The target was an RNA-binding protein from Cyanobacteriota, possibly a single domain of it.

Target sequence: MRYLAEVQKIGTLGSKTQLKLLAYQESEQIWIPVSDEETILSETANKYKAGAFVLVELNKNKQVRQIEQAARPLIGILQSYANLPKKLQRLEEEIALWQQSYSEQKKMLTRRSVALQNREQQLKQQKKDFNHKLEQQREQLDSVWDDLARLRQQLNIDRQKLTQTLQQL

Starting minibinder: SMERQKEMFRLLREAFIYLQEAERSSDPRERRRLLRRAERIIDRLSREFGRTDAADLIVILKVALAIQRRRSS

The two are predicted to dock like this:
Amino acid sequence: MRYLAEVQKIGTLGSKTQLKLLAYQESEQIWIPVSDEETILSETANKYKAGAFVLVELNKNKQVRQIEQAARPLIGILQSYANLPKKLQRLEEEIALWQQSYSEQKKMLTRRSVALQNREQQLKQQKKDFNHKLEQQREQLDSVWDDLARLRQQLNIDRQKLTQTLQQL
Amino acid sequence: SMERQKEMFRLLREAFIYLQEAERSSDPRERRRLLRRAERIIDRLSREFGRTDAADLIVILKVALAIQRRRSS
Repeated sequence: MRYLAEVQKIGTLGSKTQLKLLAYQESEQIWIPVSDEETILSETANKYKAGAFVLVELNKNKQVRQIEQAARPLIGILQSYANLPKKLQRLEEEIALWQQSYSEQKKMLTRRSVALQNREQQLKQQKKDFNHKLEQQREQLDSVWDDLARLRQQLNIDRQKLTQTLQQL
Repeated sequence: SMERQKEMFRLLREAFIYLQEAERSSDPRERRRLLRRAERIIDRLSREFGRTDAADLIVILKVALAIQRRRSS
């Protein structure tokens, strides 16, 4: 894994050299800051002056495999530092736009939720009205059947009276 | 979250301001104090926000801190 590090001289008269790890490379263009203060003693770093920035490749055992001066990445970092206020402002503006968009989406979802509640209430009322109409139709049919039963009974009475009249003469 | 992002920006700006003030200070005692304050903030940023969109900004601040400490000693 490849690290950006600072050379530090420690011990009596700066006789020992250590590397303070600042960031590691996750991909070709992505550097992640080291979250824990981590230093590595290295004799291969002895040739670099205190405060020099180096690119260090470490193996799994935290031993230096390759070390070189970090001139090009350092130049880019220093240029970016001069522009840091502008980068912070742009990032803050982008996040504010995201927050505004999220707030507008939340308001729209609330409106749709209320509209759905109103539609549900309308459908419940329509169902009530339809059931009421069905009950009214059932009552009308029952009334017609009752009228037909009464008419059938009256016709039976009239038929019997006619039959009786004809037999007497 | 919005509150977490606001805290991140506050810390980034505060660290930058301390580094700027340290760069402009002619008093070595005040410079060391400002750089220690910047260091605490940058260390917190590295732990809490190091794997966010601010990773490059935090690395920039770490390098700037290292450069200013070299000039102070």

All structures and effects on binding described here were computed, not measured.

## Step 1: Leu12, Arg47 and Arg51

Phenylalanine in place of the binder's Leu12, glutamate in place of Arg47 and glycine in place of Arg51 together severely compromised predicted affinity. Leu12, in helix 1, had packed against target Leu88, and Arg47, in helix 2, against target Ser35. From a loop, Arg51 had made a hydrogen bond to target Tyr24 and a salt bridge to target Glu26. The mutant could not be placed reliably on the target, so its contacts were unknown, and no single mutation could be blamed. The starting sequence remained the working design.

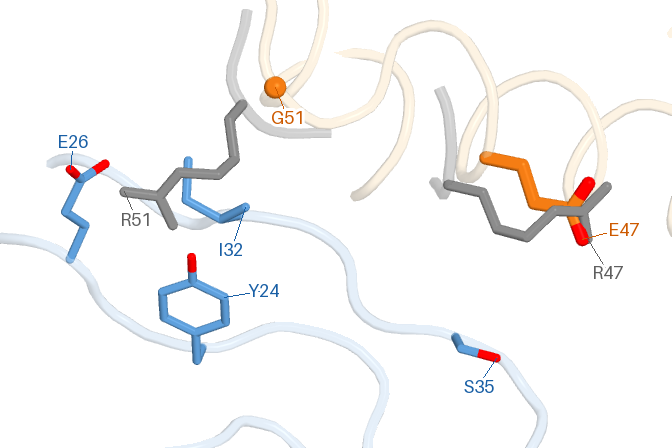
Glycine in place of Arg51 and glutamate in place of Arg47, with old side chains gray, new ones orange and target Tyr24, Glu26, Ile32 and Ser35 blue. In every panel, a dashed line is a polar contact in that particular model; the text follows the consensus of the predictions, so the two can differ.

## Step 2: Ala55

With leucine in place of Ala55, in helix 3, predicted affinity went down. Alanine had only grazed target Trp31, Ile32 and Pro33. Leucine packed against the latter two, but binder Ser46 lost target Pro33, and binder Arg51 lost its bonds to target Tyr24 and Glu26. The extra bulk may have pushed the neighbouring loop away, and alanine was kept.

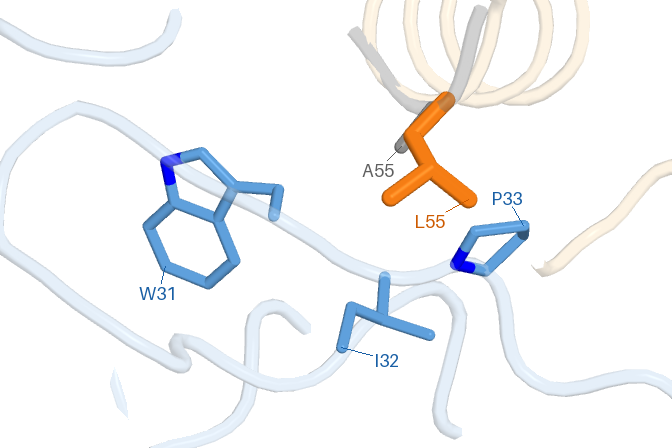
Leucine in place of Ala55, beside target Trp31, Ile32 and Pro33.

## Step 3: Arg70

Carrying tyrosine in place of Arg70, in helix 3, the binder was predicted to match the working design. Both residues hydrogen-bonded to the backbone of target Ala50 and lay against target Gly51, suggesting that these contacts did not need a positive charge. Tyrosine added packing against target Ala50, while binder Ser46 lost target Pro33. The mutation was not adopted.

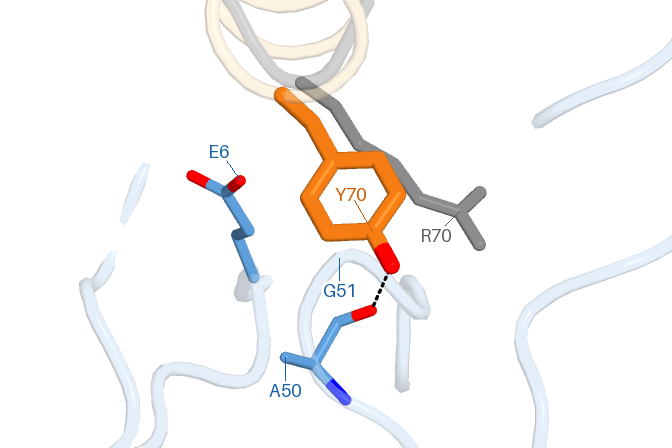
Tyrosine in place of Arg70, with target Glu6, Ala50 and Gly51.

## Step 4: Met2

Phenylalanine in place of Met2, in helix 1, probably made a worse binder, according to the prediction. Methionine had rested on target Gln99, and the ring reached target Trp98 and Tyr102 as well. The contacts did not explain the decline: touching more of the target was no guarantee of improvement. Met2 stayed.

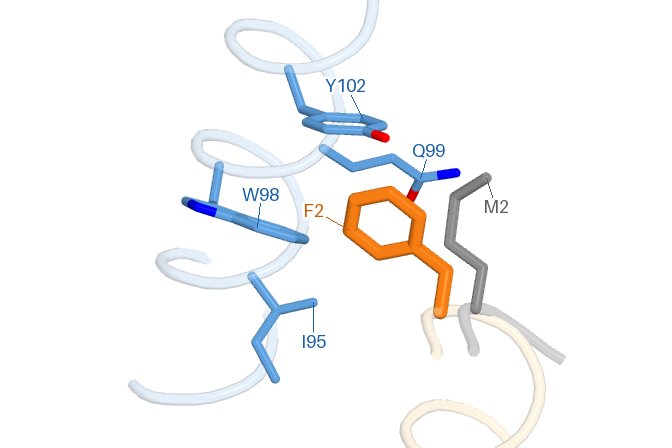
Phenylalanine in place of Met2, near target Ile95, Trp98, Gln99 and Tyr102.

## Step 5: Leu57

The mutation putting glycine in place of Leu57 compromised computed affinity. Leucine had packed against target Leu84 and Lys87, whereas glycine held no lasting contact, and binder Lys62 also lost target Pro33. Glycine removes hydrophobic surface and tends to destabilize helices, and either effect could have mattered here in helix 3. Leucine was retained.

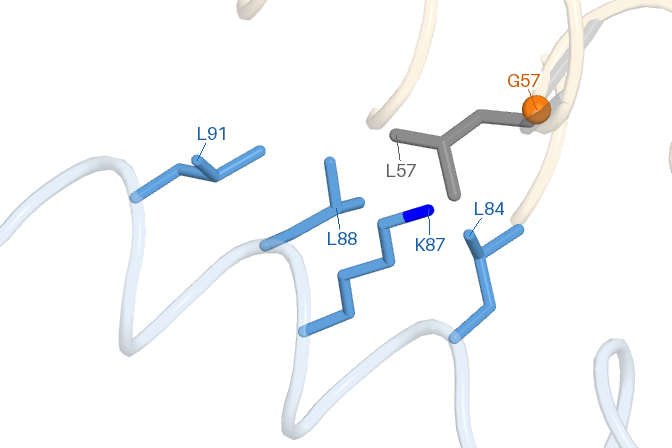
Glycine in place of Leu57, with target Leu84, Lys87, Leu88 and Leu91.

## Step 6: Arg13

With asparagine in place of Arg13, in helix 1, predicted affinity held steady. The salt bridge to target Glu92 disappeared, and asparagine merely brushed target Leu88. Meanwhile, binder Gln5 gained packing against target Trp98, and binder Lys6 a hydrogen bond to target Gln99. These may have compensated, or the bridge may have been worth little. The working design was unchanged.

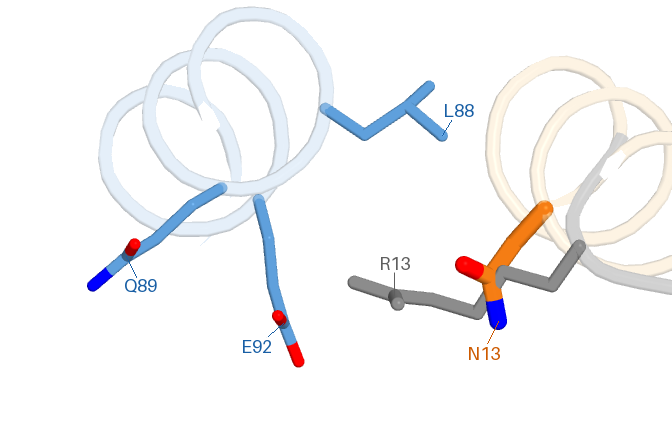
Asparagine in place of Arg13, near target Leu88, Gln89 and Glu92.

## Step 7: Arg13, Leu61 and Ala66

Given histidine in place of Arg13, tyrosine in place of Leu61 and methionine in place of Ala66, the binder was predicted to underperform the working design. Histidine gave up the salt bridge to target Glu92. In helix 3, tyrosine kept leucine's contact with target Leu84, and methionine kept alanine's with target Phe53 while reaching target Glu6. Elsewhere, binder Phe16 lost target Tyr81, and binder Ser46 lost target Pro33. Losing the bridge had been tolerated in step 6, which cast suspicion on the larger residues in helix 3, though neither was tested alone. All three mutations were dropped.

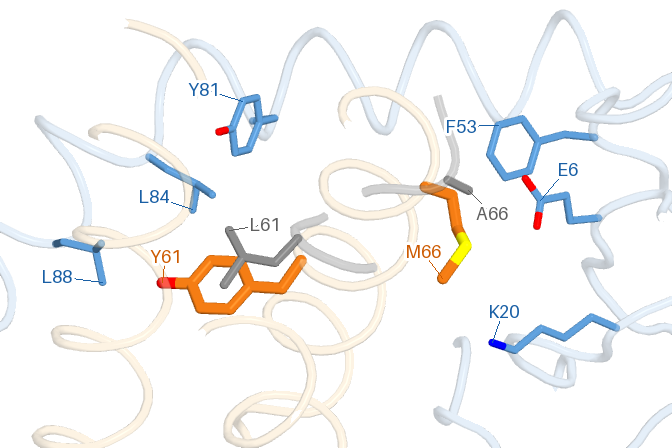
Methionine in place of Ala66 and tyrosine in place of Leu61, with target Glu6, Phe53, Tyr81 and Leu84.

## Step 8: Ala66

Arginine in place of Ala66 was computed to give a probably better binder. Alanine had touched only target Phe53. Arginine also lay along target Glu6, Lys20 and Leu22, and formed a salt bridge with that glutamate. Its long, flexible stem and charged tip apparently suited this mixed patch of the target's strands, despite the like charge of target Lys20.

Binder Gln5, Gln20 and Lys62 also gained hydrogen bonds, respectively to the target's Gln99, Tyr81 and Leu22 backbone, and binder Arg69 no longer sat close to target Lys20. Arg66 entered the working design.

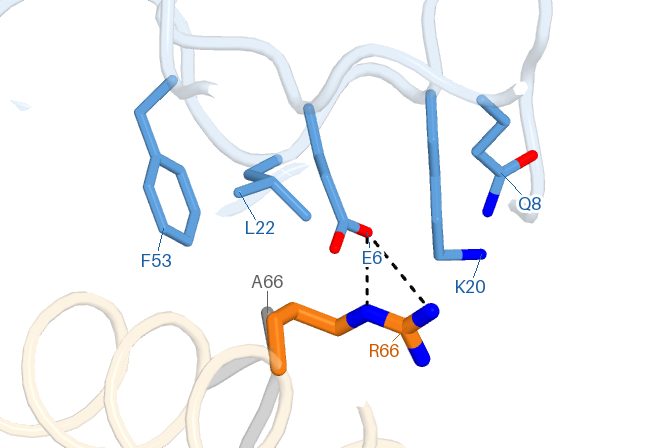
Arginine in place of Ala66, among target Glu6, Gln8, Lys20, Leu22 and Phe53.

## Step 9: Arg66

Tryptophan in place of Arg66 sharply compromised predicted affinity. No dependable model of the complex emerged, so the new contacts could not be read. Tryptophan cannot replace the salt bridge to target Glu6, and its rigid rings may not have fitted where arginine had lain. Arg66 stayed.

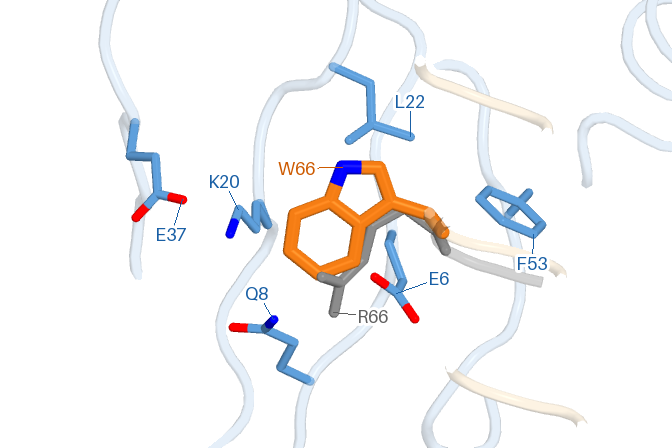
Tryptophan in place of Arg66, with target Glu6, Lys20, Leu22 and Phe53.

## Step 10: Arg70

With lysine in place of Arg70, modelled affinity was essentially unchanged. In the working design, arginine had packed against target Gly51 and hydrogen-bonded to its backbone; lysine kept only the packing. Together with step 3, this suggested a tolerant position. Arginine was left there.

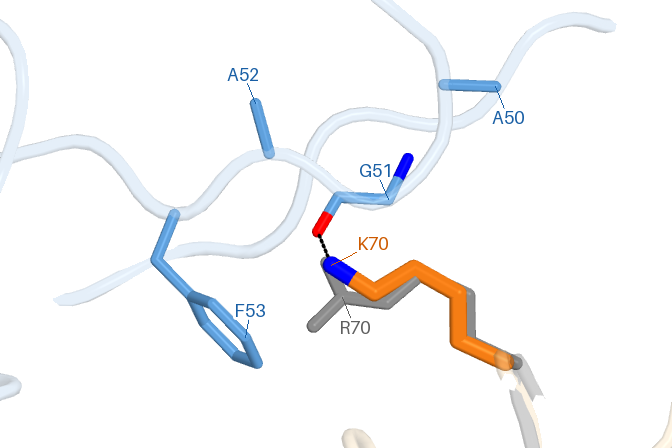
Lysine in place of Arg70, beside target Ala50, Gly51, Ala52 and Phe53.

## Step 11: Ile60

Bearing threonine in place of Ile60, in helix 3, the binder was predicted to outperform the working design. Isoleucine had packed against target Ile77, Ser80, Tyr81 and Leu84. Threonine kept all but the last and added a hydrogen bond to target Ser80. With both a methyl and a hydroxyl group, it plausibly suited a serine set among hydrophobic neighbours. The gain came even though binder Gln5 lost its hydrogen bond to target Gln99 and binder Ile67 lost target Leu78. Thr60 was carried forward.

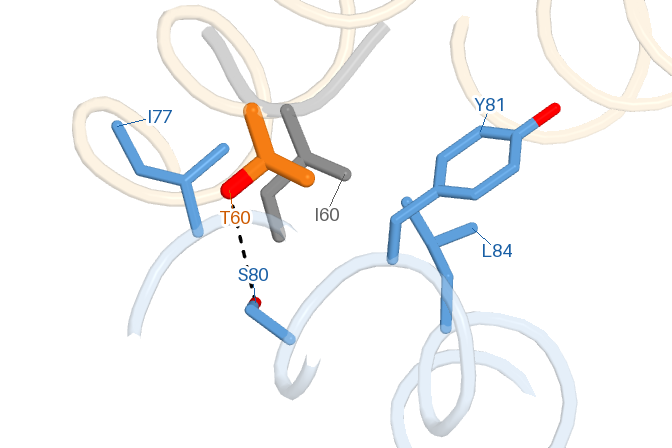
Threonine in place of Ile60, with target Ile77, Ser80, Tyr81 and Leu84.

## Step 12: Arg13

Glutamine in place of Arg13 was, by prediction, probably a neutral change. As with asparagine, the salt bridge to target Glu92 gave way to a glancing touch on target Leu88, and binder Gln5 and Lys6 picked up target Trp98 and Gln99. Binder Phe16 also gained target Leu88. The bridge again looked replaceable, but the mutation was not kept.

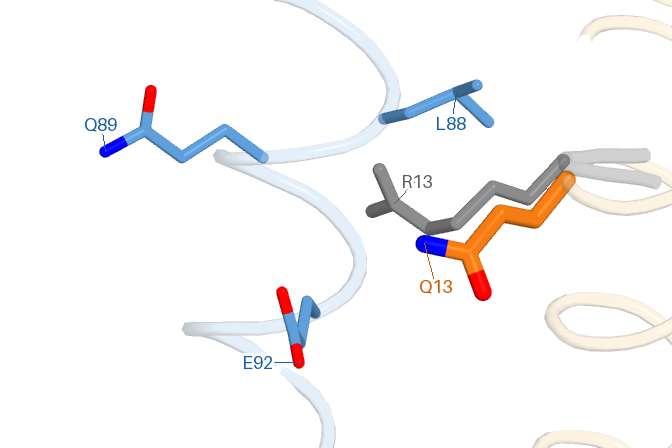
Glutamine in place of Arg13, near target Leu88, Gln89 and Glu92.

## Step 13: Phe16, Asp56 and Ala64

Tyrosine in place of Phe16, asparagine in place of Asp56 and methionine in place of Ala64 together boosted predicted affinity. In helix 1, tyrosine preserved phenylalanine's packing against target Tyr81, Leu84 and Pro85. In helix 3, aspartate had scarcely reached target Trp31 and Lys87, whereas asparagine hydrogen-bonded to the backbone of target Gln29 and Trp31, perhaps because an amide can donate hydrogen bonds and a carboxylate cannot.

Methionine extended alanine's contact with target Tyr81 to target Leu78, and binder Leu61 also gained target Tyr81. The credit could not be divided among the mutations, and all three joined the working design.

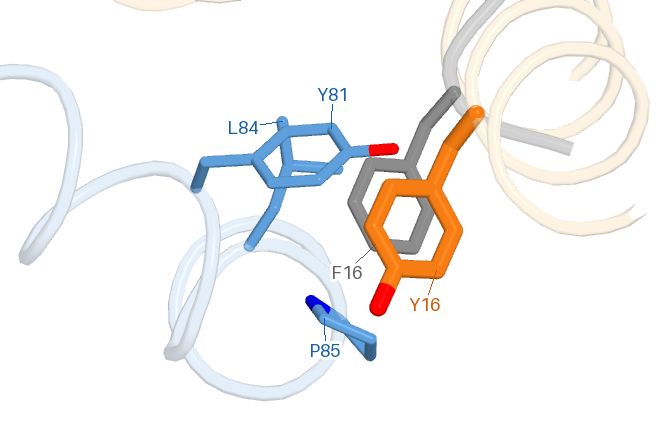
Tyrosine in place of Phe16, beside target Tyr81, Leu84 and Pro85.

## Step 14: Gln20

With glutamate in place of the binder's Gln20, in helix 1, computed affinity held steady. Glutamate preserved the hydrogen bond to target Tyr81, as a similarly shaped acceptor might, and also packed against it. Binder Met2 gained target Ile95 and Trp98, to no evident benefit. Glutamine was kept.

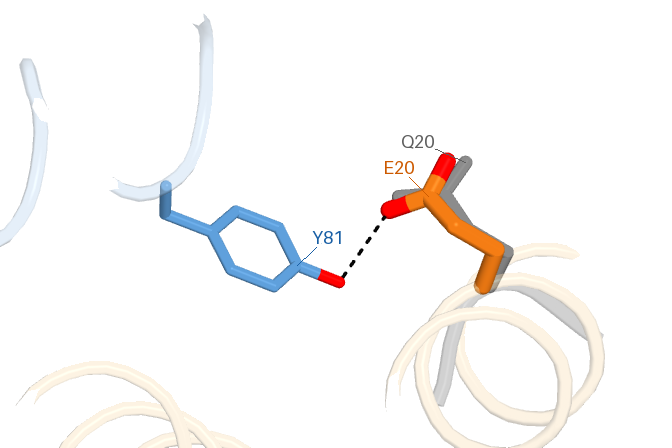
Glutamate in place of Gln20, next to target Tyr81.

## Step 15: Gln20 again

With serine in place of Gln20, the binder was expected to match the working design. The shorter side chain hardly reached target Tyr81 and lost the hydrogen bond, which suggested that this bond contributed little. Gln20 again stayed.

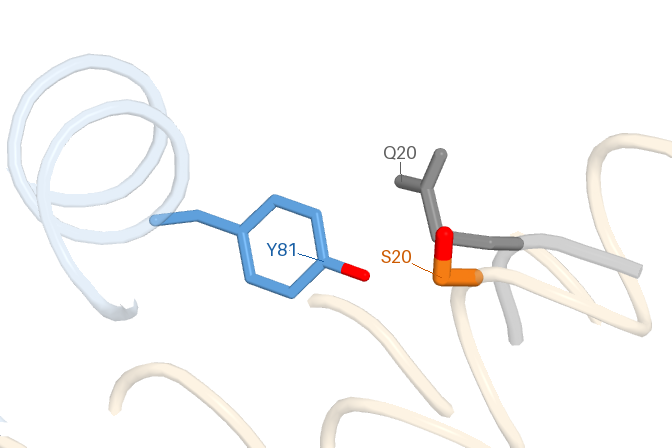
Serine in place of Gln20, with target Tyr81.

## Step 16: Ile58

Valine in place of Ile58, in helix 3, was modelled as probably neutral. Both branched side chains packed against target Pro33, so isoleucine's extra carbon seemed dispensable. Binder Arg70 gained a salt bridge to target Glu6 without a clear advantage, and the mutation was not adopted.

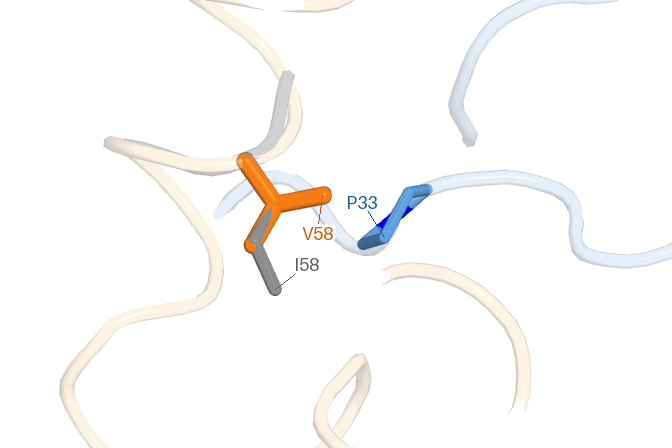
Valine in place of Ile58, beside target Pro33.

## The resulting design

The best design came from step 13 and was predicted to be far better than the start, from which it differed by Tyr16, Asn56, Thr60, Met64 and Arg66.

Final sequence: SMERQKEMFRLLREAYIYLQEAERSSDPRERRRLLRRAERIIDRLSREFGRTDAANLIVTLKVMLRIQRRRSS

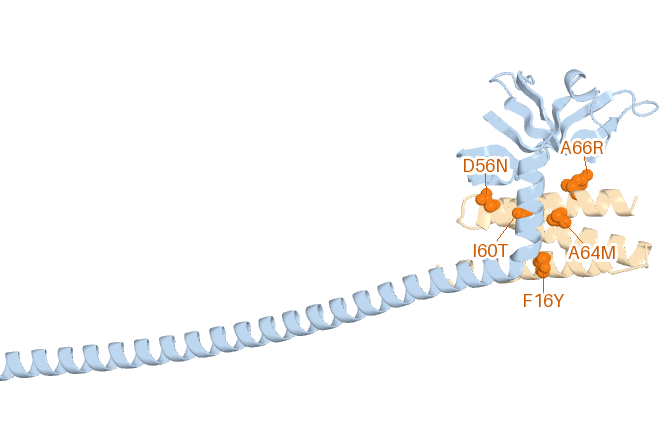
The final complex, with the target pale blue, the binder pale orange and side chains that differ from the start as orange spheres.

## What the predictions favored

Binder helix 3 carried most of the modelled interface. The clearest preferences were for a long, positive side chain at position 66, reaching target Glu6, and a small hydroxyl-bearing one at 60, facing target Ser80. Leucine was favored over glycine at 57, and the unmutated binder Val59, Val63 and Ile67 supplied further hydrophobic packing, as did Phe9 and Leu12 in helix 1. An aromatic residue at 16, an amide at 56 and a flexible hydrophobic residue at 64 were favored as a set.

Binder positions 13, 20 and 70 tolerated the single mutations tried, and 58 accepted valine. The predictions argued against tryptophan at 66, leucine at 55, phenylalanine at 2 and glycine at 57, and against the combined mutations tried at 12, 47 and 51 and at 13, 61 and 66.